The starting design is an antibody Fv modelled against a ribbon-helix-helix domain antitoxin from Corynebacterium. It straddles a target helix and a nearby strand, with CDR-L2 on the helix and CDR-H3 reaching both. The structures and every effect on binding described here are computed predictions, not measurements.

Target: MRIEAIEISQHEGDTLYFRTEHPETGEDRVAQLREAIENGTEFTAEDLLGRIQTIHPDNIEIWEKRRVEDTAL

Starting design: VH: EVQLVQSGAEVKKPGASVKVSCKASGYSILNQWMHWVRQAPGQGLEWIGGIYPKDGDTKYRQKFQGRVTMTADTSTSTVYMELSSLRSEDTAVYYCARGLLYPGRRGELGAMNVWGQGTLVTVSS VL: DVQVTQSPSSLSASVGDRVTITCRSSQSVTDSNGDSDLSWYLHKPGKAPQLLIYEGSVRQSGVPDRFSGSGSGTDFTLTISSLQPEDFATYYCMQYYEAPATFGQGTKVEIK

A model of the two together, with the target as the first chain:
Amino acid sequence: MRIEAIEISQHEGDTLYFRTEHPETGEDRVAQLREAIENGTEFTAEDLLGRIQTIHPDNIEIWEKRRVEDTAL
Amino acid sequence: EVQLVQSGAEVKKPGASVKVSCKASGYSILNQWMHWVRQAPGQGLEWIGGIYPKDGDTKYRQKFQGRVTMTADTSTSTVYMELSSLRSEDTAVYYCARGLLYPGRRGELGAMNVWGQGTLVTVSS
Amino acid sequence: DVQVTQSPSSLSASVGDRVTITCRSSQSVTDSNGDSDLSWYLHKPGKAPQLLIYEGSVRQSGVPDRFSGSGSGTDFTLTISSLQPEDFATYYCMQYYEAPATFGQGTKVEIK
């Protein structure tokens, strides 16, 4: 199944993928990422592989919303 | 807190040069574009150009090409804009501003969410 | 170059009024991700410009809800739903779709 995900390419480290919303709470992760970027604060969320990731905006090279295969299913 | 602090006001003669500094705190300037914008008396805002401190890449508005040089010193978290061959129409308040990272690009152009306090440059004969 | 034109150049309003300002670009400013590369700023004499809206409609955190941006392609609107005393200022739109970044000429909002 293809879903819209947040793709983050980092200056250092792997490209990471996150759901645009928290799957249980519906919390808007795109808005959280935008706020983190605006304020220079860390973004923490579970990636599509089930790993908790913490990203500082200073390490973000490029981010975008992309349709990807949902590897959790 | 993200902040940009600029150097003080300058008074120059026509034909001189001015170098304005912009010191950042609360973030790393290395991987973010810094822009310069000016406002002449009674005029609107005018984009001058920007710099990406990591590699020193620059973009300048064509009317300033050849007169403007932007540089960065990442060890002091400071960006500089130097404008040469000054004319009376270069009298303006000069601002530095941090480009916001936006989807799909590195932000070489972007919305400017943090601004320095401005530096008045007066060019008079 | 992409040009942006604001309307009106100035307006007079009272506290509590709904204010709309328009910005028109000479070409579409929709980027390859489908986002509008258009921002709005508030500027008061003696102060630095303040970002209100980016990507056409995204409010920067800390900006009051009375400010909203709408539009796409070439036509954009900034709306202040209920004008407050601190909102009397000059407002600018800026396109950042392609270099050089360009500002509108400004819209001065004055107290009636």

Binder residues carry H: or L: for the heavy or light chain, and target residues have no prefix. Numbering runs sequentially along each chain.

On the helix, E38 is surrounded by H:R98, H:L100, H:N113, L:Y54, L:Q60 and L:S61, while R34 meets L:E55 and L:V58. Along the strand, CDR-H3 lies against I62 and W63. CDR-H1 contacts H11 and D58. Each step is made on the best design so far, called the baseline, and compared with it.

The first swap, H:Y27S, underperforms in silico. The tyrosine only grazes D58, yet the serine variant cannot be placed confidently on the target. So faint a contact hardly explains the result, though the ring may help support CDR-H1.

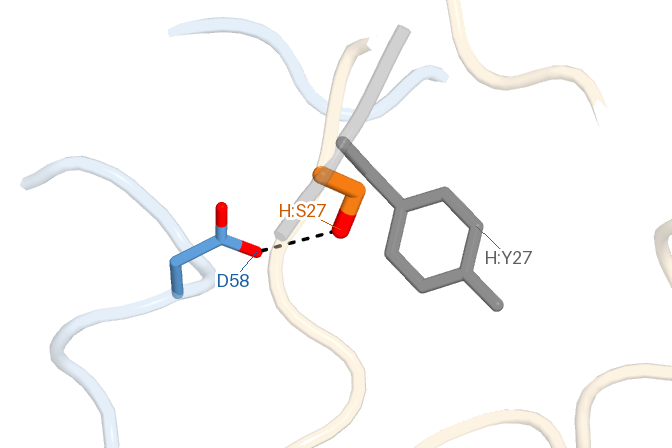
H:Y27S near D58, with the old side chain in gray, the new one in orange and target residues in blue. The close-ups each come from a single predicted structure, whose polar contacts are dashed; the discussion ignores those that don't recur across predictions.

L:S61G comes out behind in the prediction. This CDR-L2 serine hydrogen bonds to E38 through both its backbone and its side chain. Glycine removes the hydroxyl and loosens the backbone, either of which could explain why no reliable pose emerges.

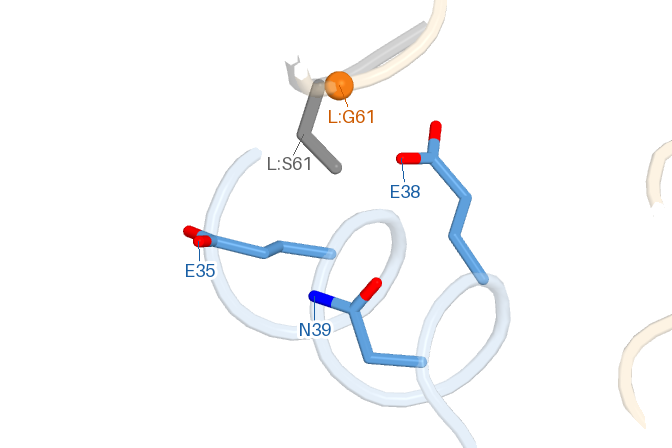
L:S61G laid onto the baseline pose, beside E35, E38 and N39.

With H:R98V + L:Q60H, the modelled interface deteriorates. H:R98 donates hydrogen bonds to the backbone of I37 and E38, and L:Q60 rests against E38. The variant's placement is uncertain. Valine has neither the reach nor the donors of arginine, making it a plausible cause, but the swaps are not separated.

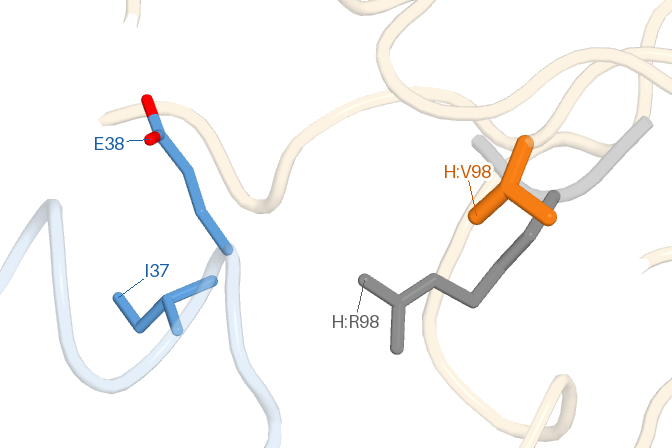
H:R98V with target residues I37 and E38.

H:K54Q + L:E55Y is a poorer predicted binder. H:K54 only brushes H11, whereas L:E55 forms a salt bridge with R34. The variant has no dependable pose to inspect, but losing the negative charge opposite that arginine seems the likelier of the two costs.

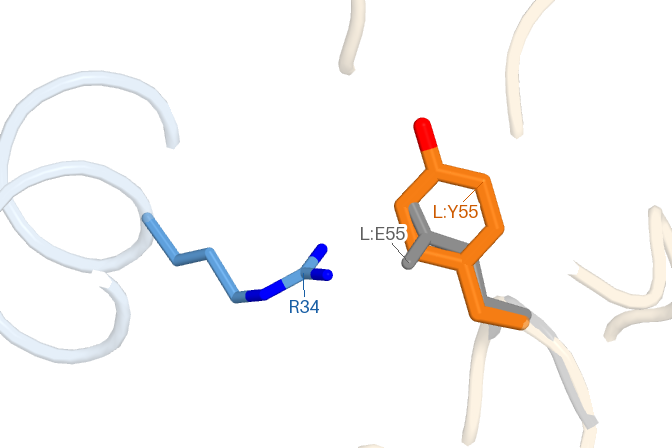
L:E55Y superimposed on the baseline pose, opposite R34.

Next, H:R105N + H:R106D underperforms in silico. Both CDR-H3 arginines lie by I62, with H:R106 making the fuller contact, and the model cannot settle the variant on the target. The swaps shorten both side chains and bring negative charge toward a strand bearing E61 and E64, so lost packing and repulsion may both contribute.

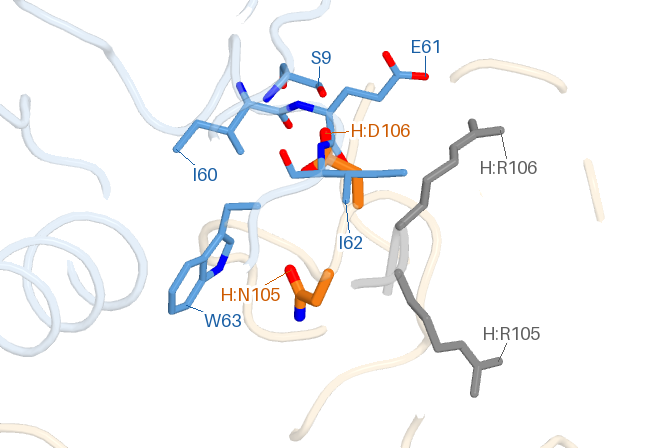
H:R105N + H:R106D laid onto the baseline pose, with S9 and I60 through W63.

H:L100I comes out behind in the prediction. The leucine sits against E38, and its isomer yields no trustworthy pose. Since size and hydrophobicity hardly change, shape is the probable issue: isoleucine branches closer to the backbone and may fit the base of CDR-H3 less well.

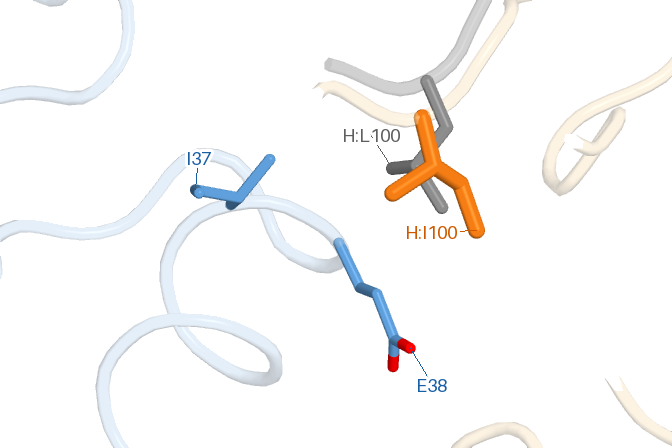
H:L100I next to I37 and E38.

The modelled interface also deteriorates with H:R105I. The arginine makes only glancing contact with I62, and the isoleucine variant is not placed with confidence. A hydrophobic neighbor need not call for a hydrophobic partner; the arginine may serve through its charge or its effect on loop shape.

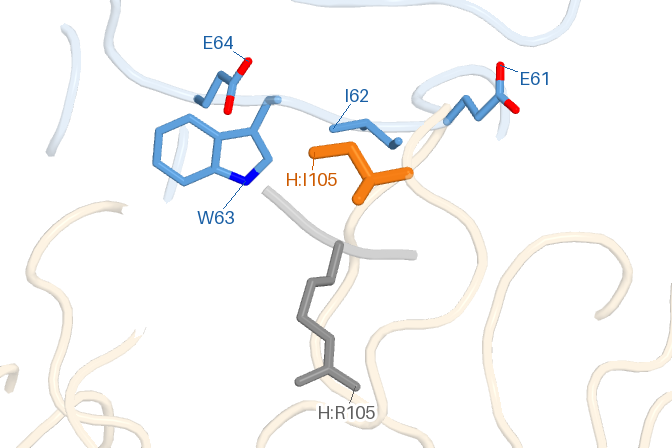
H:R105I overlaid on the baseline pose, alongside E61 through E64.

H:L101R + L:A101L gives a poorer predicted binder. H:L101 nestles against I60 and W63, while L:A101 has no consistent target contact. The variant's pose is unresolved. Putting a charge on that hydrophobic patch is probably costly, although the bulkier CDR-L3 residue could also disturb the Fv.

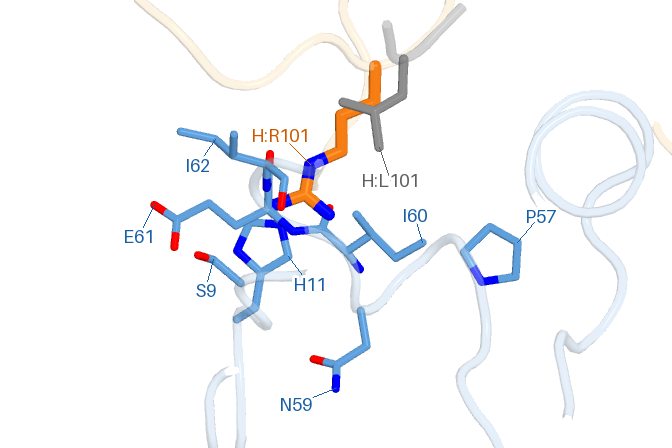
H:L101R laid onto the baseline pose, among target residues including H11, P57, I60 and I62.

H:L30T + H:N31Y outperforms the baseline in silico, and both swaps are carried forward. Neither leucine nor threonine at H:30 holds a steady target contact. H:N31 lies against H11 and hydrogen bonds to the D58 backbone; tyrosine gives up that bond but stays on H11. Its broad ring may suit the histidine's surface better, though the gain belongs to the pair.

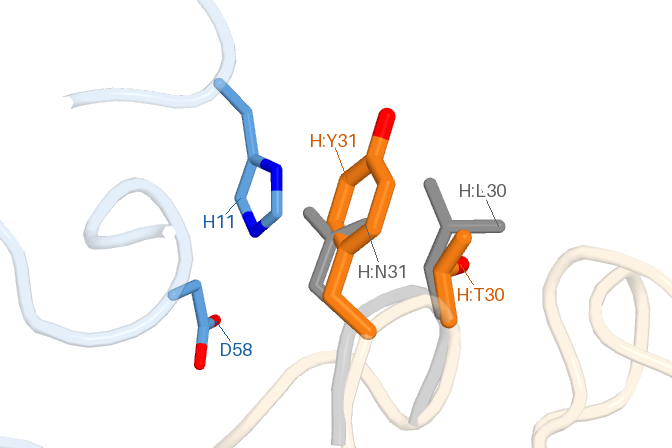
H:L30T + H:N31Y with target residues H11 and D58.

On that background, L:D35N + L:Q60K comes out ahead in the prediction and becomes the baseline. L:D35 has no stable contact, while the asparagine just reaches E64. The lysine touches E38 more lightly than the glutamine it replaces. These contacts explain little, but both swaps make the binder less negative near target glutamates, which suggests an electrostatic benefit.

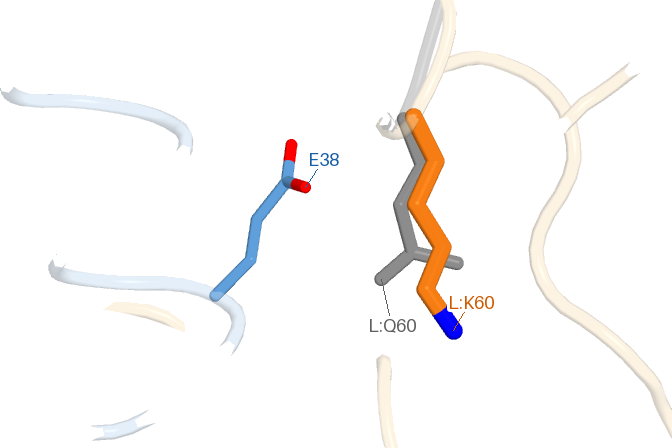
L:Q60K beside E38.

With H:Y102G the modelled interface improves, and the swap is kept. Tyrosine and glycine alike only skim W63, so the differences appear elsewhere: H:L101 gains a backbone hydrogen bond to W63, L:N33 settles against E64, and H:R106 leaves I62. Removing the ring, or allowing new backbone angles, probably lets CDR-H3 align more closely with the strand. In this baseline, E64 also hydrogen bonds with L:N35 and the H:G104 backbone.

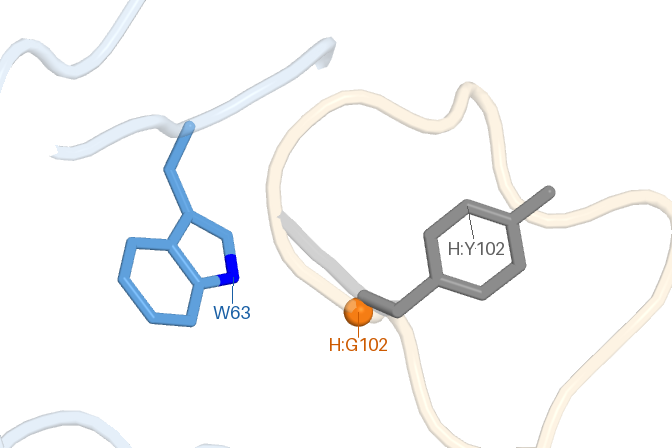
H:Y102G next to W63.

H:P103S comes out about level in the prediction and is not adopted. Proline contacts W63 and E64, whereas serine keeps only W63. E64 also loses its contact with L:N33 and its hydrogen bonds to H:G104 and L:N35, while H:R106 returns to I62. The loop seems to have an alternative seating, although the contacts alone would suggest a loss.

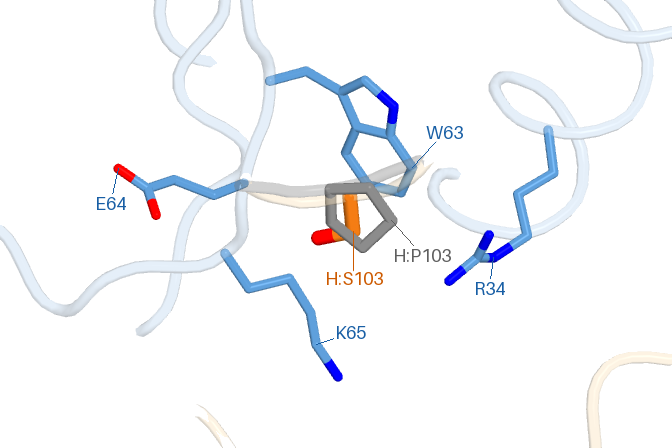
H:P103S with R34, W63, E64 and K65.

H:N113H + L:Y54F underperforms in silico. H:N113 hydrogen bonds to the backbone of E38, while histidine merely leans on that residue. L:Y54 both touches and hydrogen bonds to E38; phenylalanine, lacking the hydroxyl, is left with a faint contact to R34. Both swaps remove polar bonds to the same glutamate, which likely explains the result without showing which matters more.

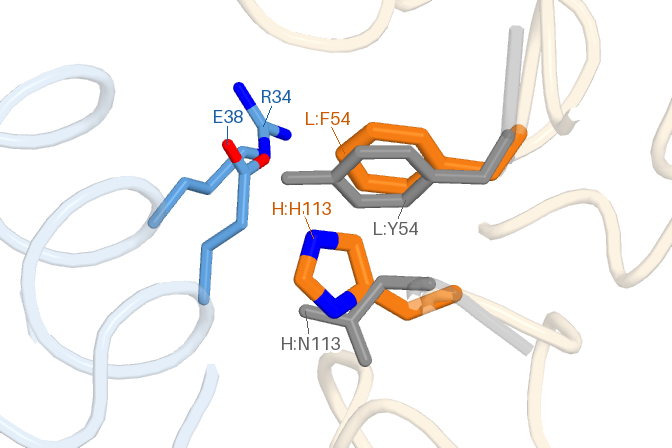
H:N113H + L:Y54F around R34 and E38.

H:G104L + L:N33R is a poorer predicted binder. Locally it looks attractive: leucine keeps the main-chain hydrogen bond with W63 and lies against E64, and arginine turns a simple contact with E64 into a salt bridge. However, the hydrogen bonds from H:G104 and L:N35 to E64 disappear, as does that from H:L101 to W63. The larger side chains apparently disrupt more than the charge pair repays.

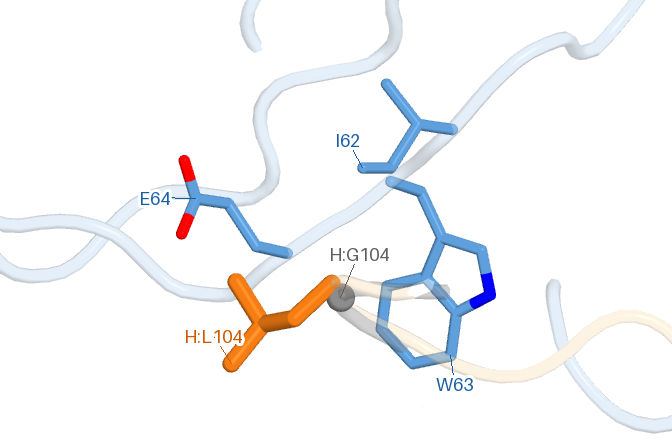
H:G104L beside I62, W63 and E64.

With H:P103F + H:N113K, the modelled interface deteriorates sharply. In the baseline, the proline fits against W63 and E64 and the asparagine bonds to the E38 backbone; the variant finds no convincing pose. Disturbing the strand and helix contacts together may account for the size of the drop, which cannot be assigned to either swap.

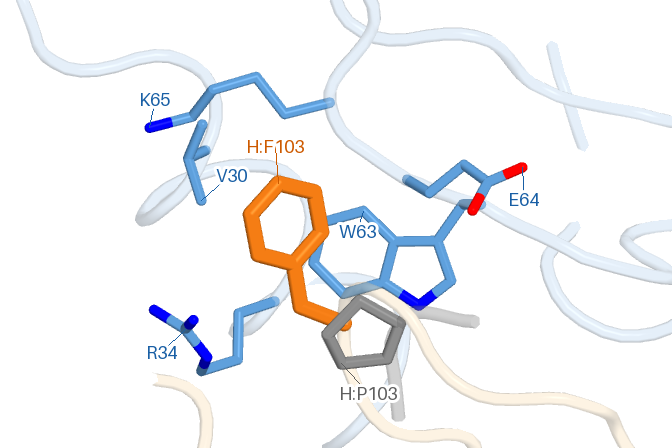
H:P103F among V30, R34, W63, E64 and K65.

H:L101M + L:N33D performs about the same in silico, so the baseline stands. Methionine preserves the contacts with I60 and W63 but not the backbone hydrogen bond. The aspartate loses touch with E64, as like charges might, and the bonds from H:G104 and L:N35 to E64 go too. H:R106 regains I62, as it does with H:P103S, which may partly compensate.

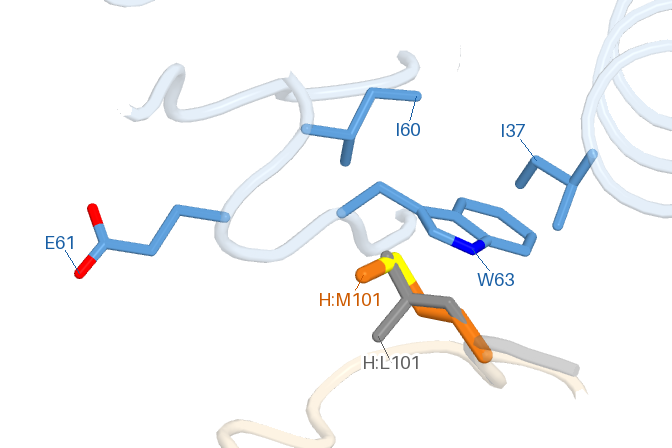
H:L101M with I37, I60, E61 and W63.

H:Y52N + H:G104Y comes out behind in the prediction. The swap at H:52 removes a marginal contact with H11. Tyrosine at H:104 retains the main-chain bond with W63, rests on E64 and hydrogen bonds to the K65 backbone, while L:S61 gains a bond to E35. Against that, E64 loses its bonds to H:104 and L:N35 and its contact with L:N33, and H:L101 loses its bond to W63. The resemblance to the H:G104L variant suggests that bulk here unseats the loop, though neither swap is tested alone.

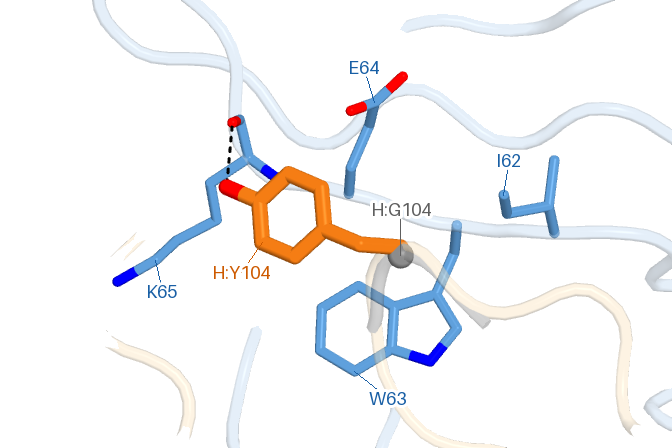
H:G104Y alongside I62 through K65.

The best design overall is H:L30T + H:N31Y + H:Y102G + L:D35N + L:Q60K, a far better predicted binder than the start, with a confidently modelled interface. In its final model, H:Y31 lies against D58 instead of H11, so the ring's exact partner is uncertain, and H:R106 forms a salt bridge with E61.

Final design: VH: EVQLVQSGAEVKKPGASVKVSCKASGYSITYQWMHWVRQAPGQGLEWIGGIYPKDGDTKYRQKFQGRVTMTADTSTSTVYMELSSLRSEDTAVYYCARGLLGPGRRGELGAMNVWGQGTLVTVSS VL: DVQVTQSPSSLSASVGDRVTITCRSSQSVTDSNGNSDLSWYLHKPGKAPQLLIYEGSVRKSGVPDRFSGSGSGTDFTLTISSLQPEDFATYYCMQYYEAPATFGQGTKVEIK

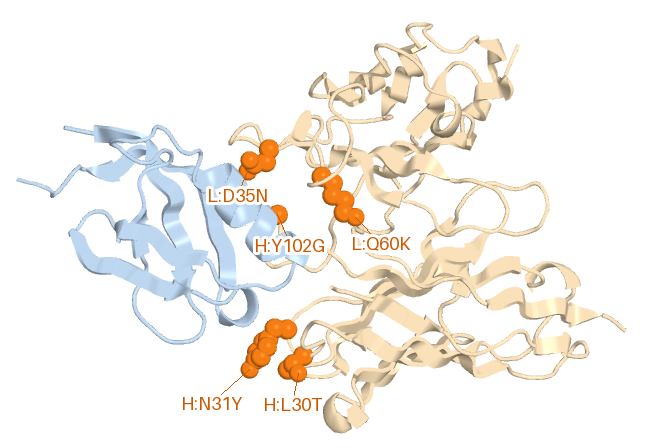
The whole final complex, with the target in pale blue, the binder in pale orange and side chains that differ from the start as orange spheres.

Against this target, the predictions favor a binder that holds the helix mainly through polar groups. E38 is the center: hydroxyls at L:Y54 and L:S61 meet its side chain, and donors at H:R98 and H:N113 meet its backbone. Leucine is preferred to isoleucine at H:100, beside I37 and E38. R34 is matched by an acid at L:55, with L:V58 alongside.

On the strand, they favor a close backbone fit, with a hydrophobic side chain at H:101 against I60 and W63, glycines at H:102 and H:104, and a compact proline or serine between them. Arginines at H:105 and H:106 and a neutral donor at L:35 suit the acidic surroundings of E61 and E64. At the edges, H:T30 with H:Y31, and L:K60 with L:N35, are supported as pairs, and H:Y27 is worth keeping despite its slight contact.

The predictions argue against stripping donors from around E38, placing charge on the I60 and W63 patch, making the CDR-H3 tip acidic, or adding bulk from H:102 to H:104, even when the larger residue makes new contacts of its own.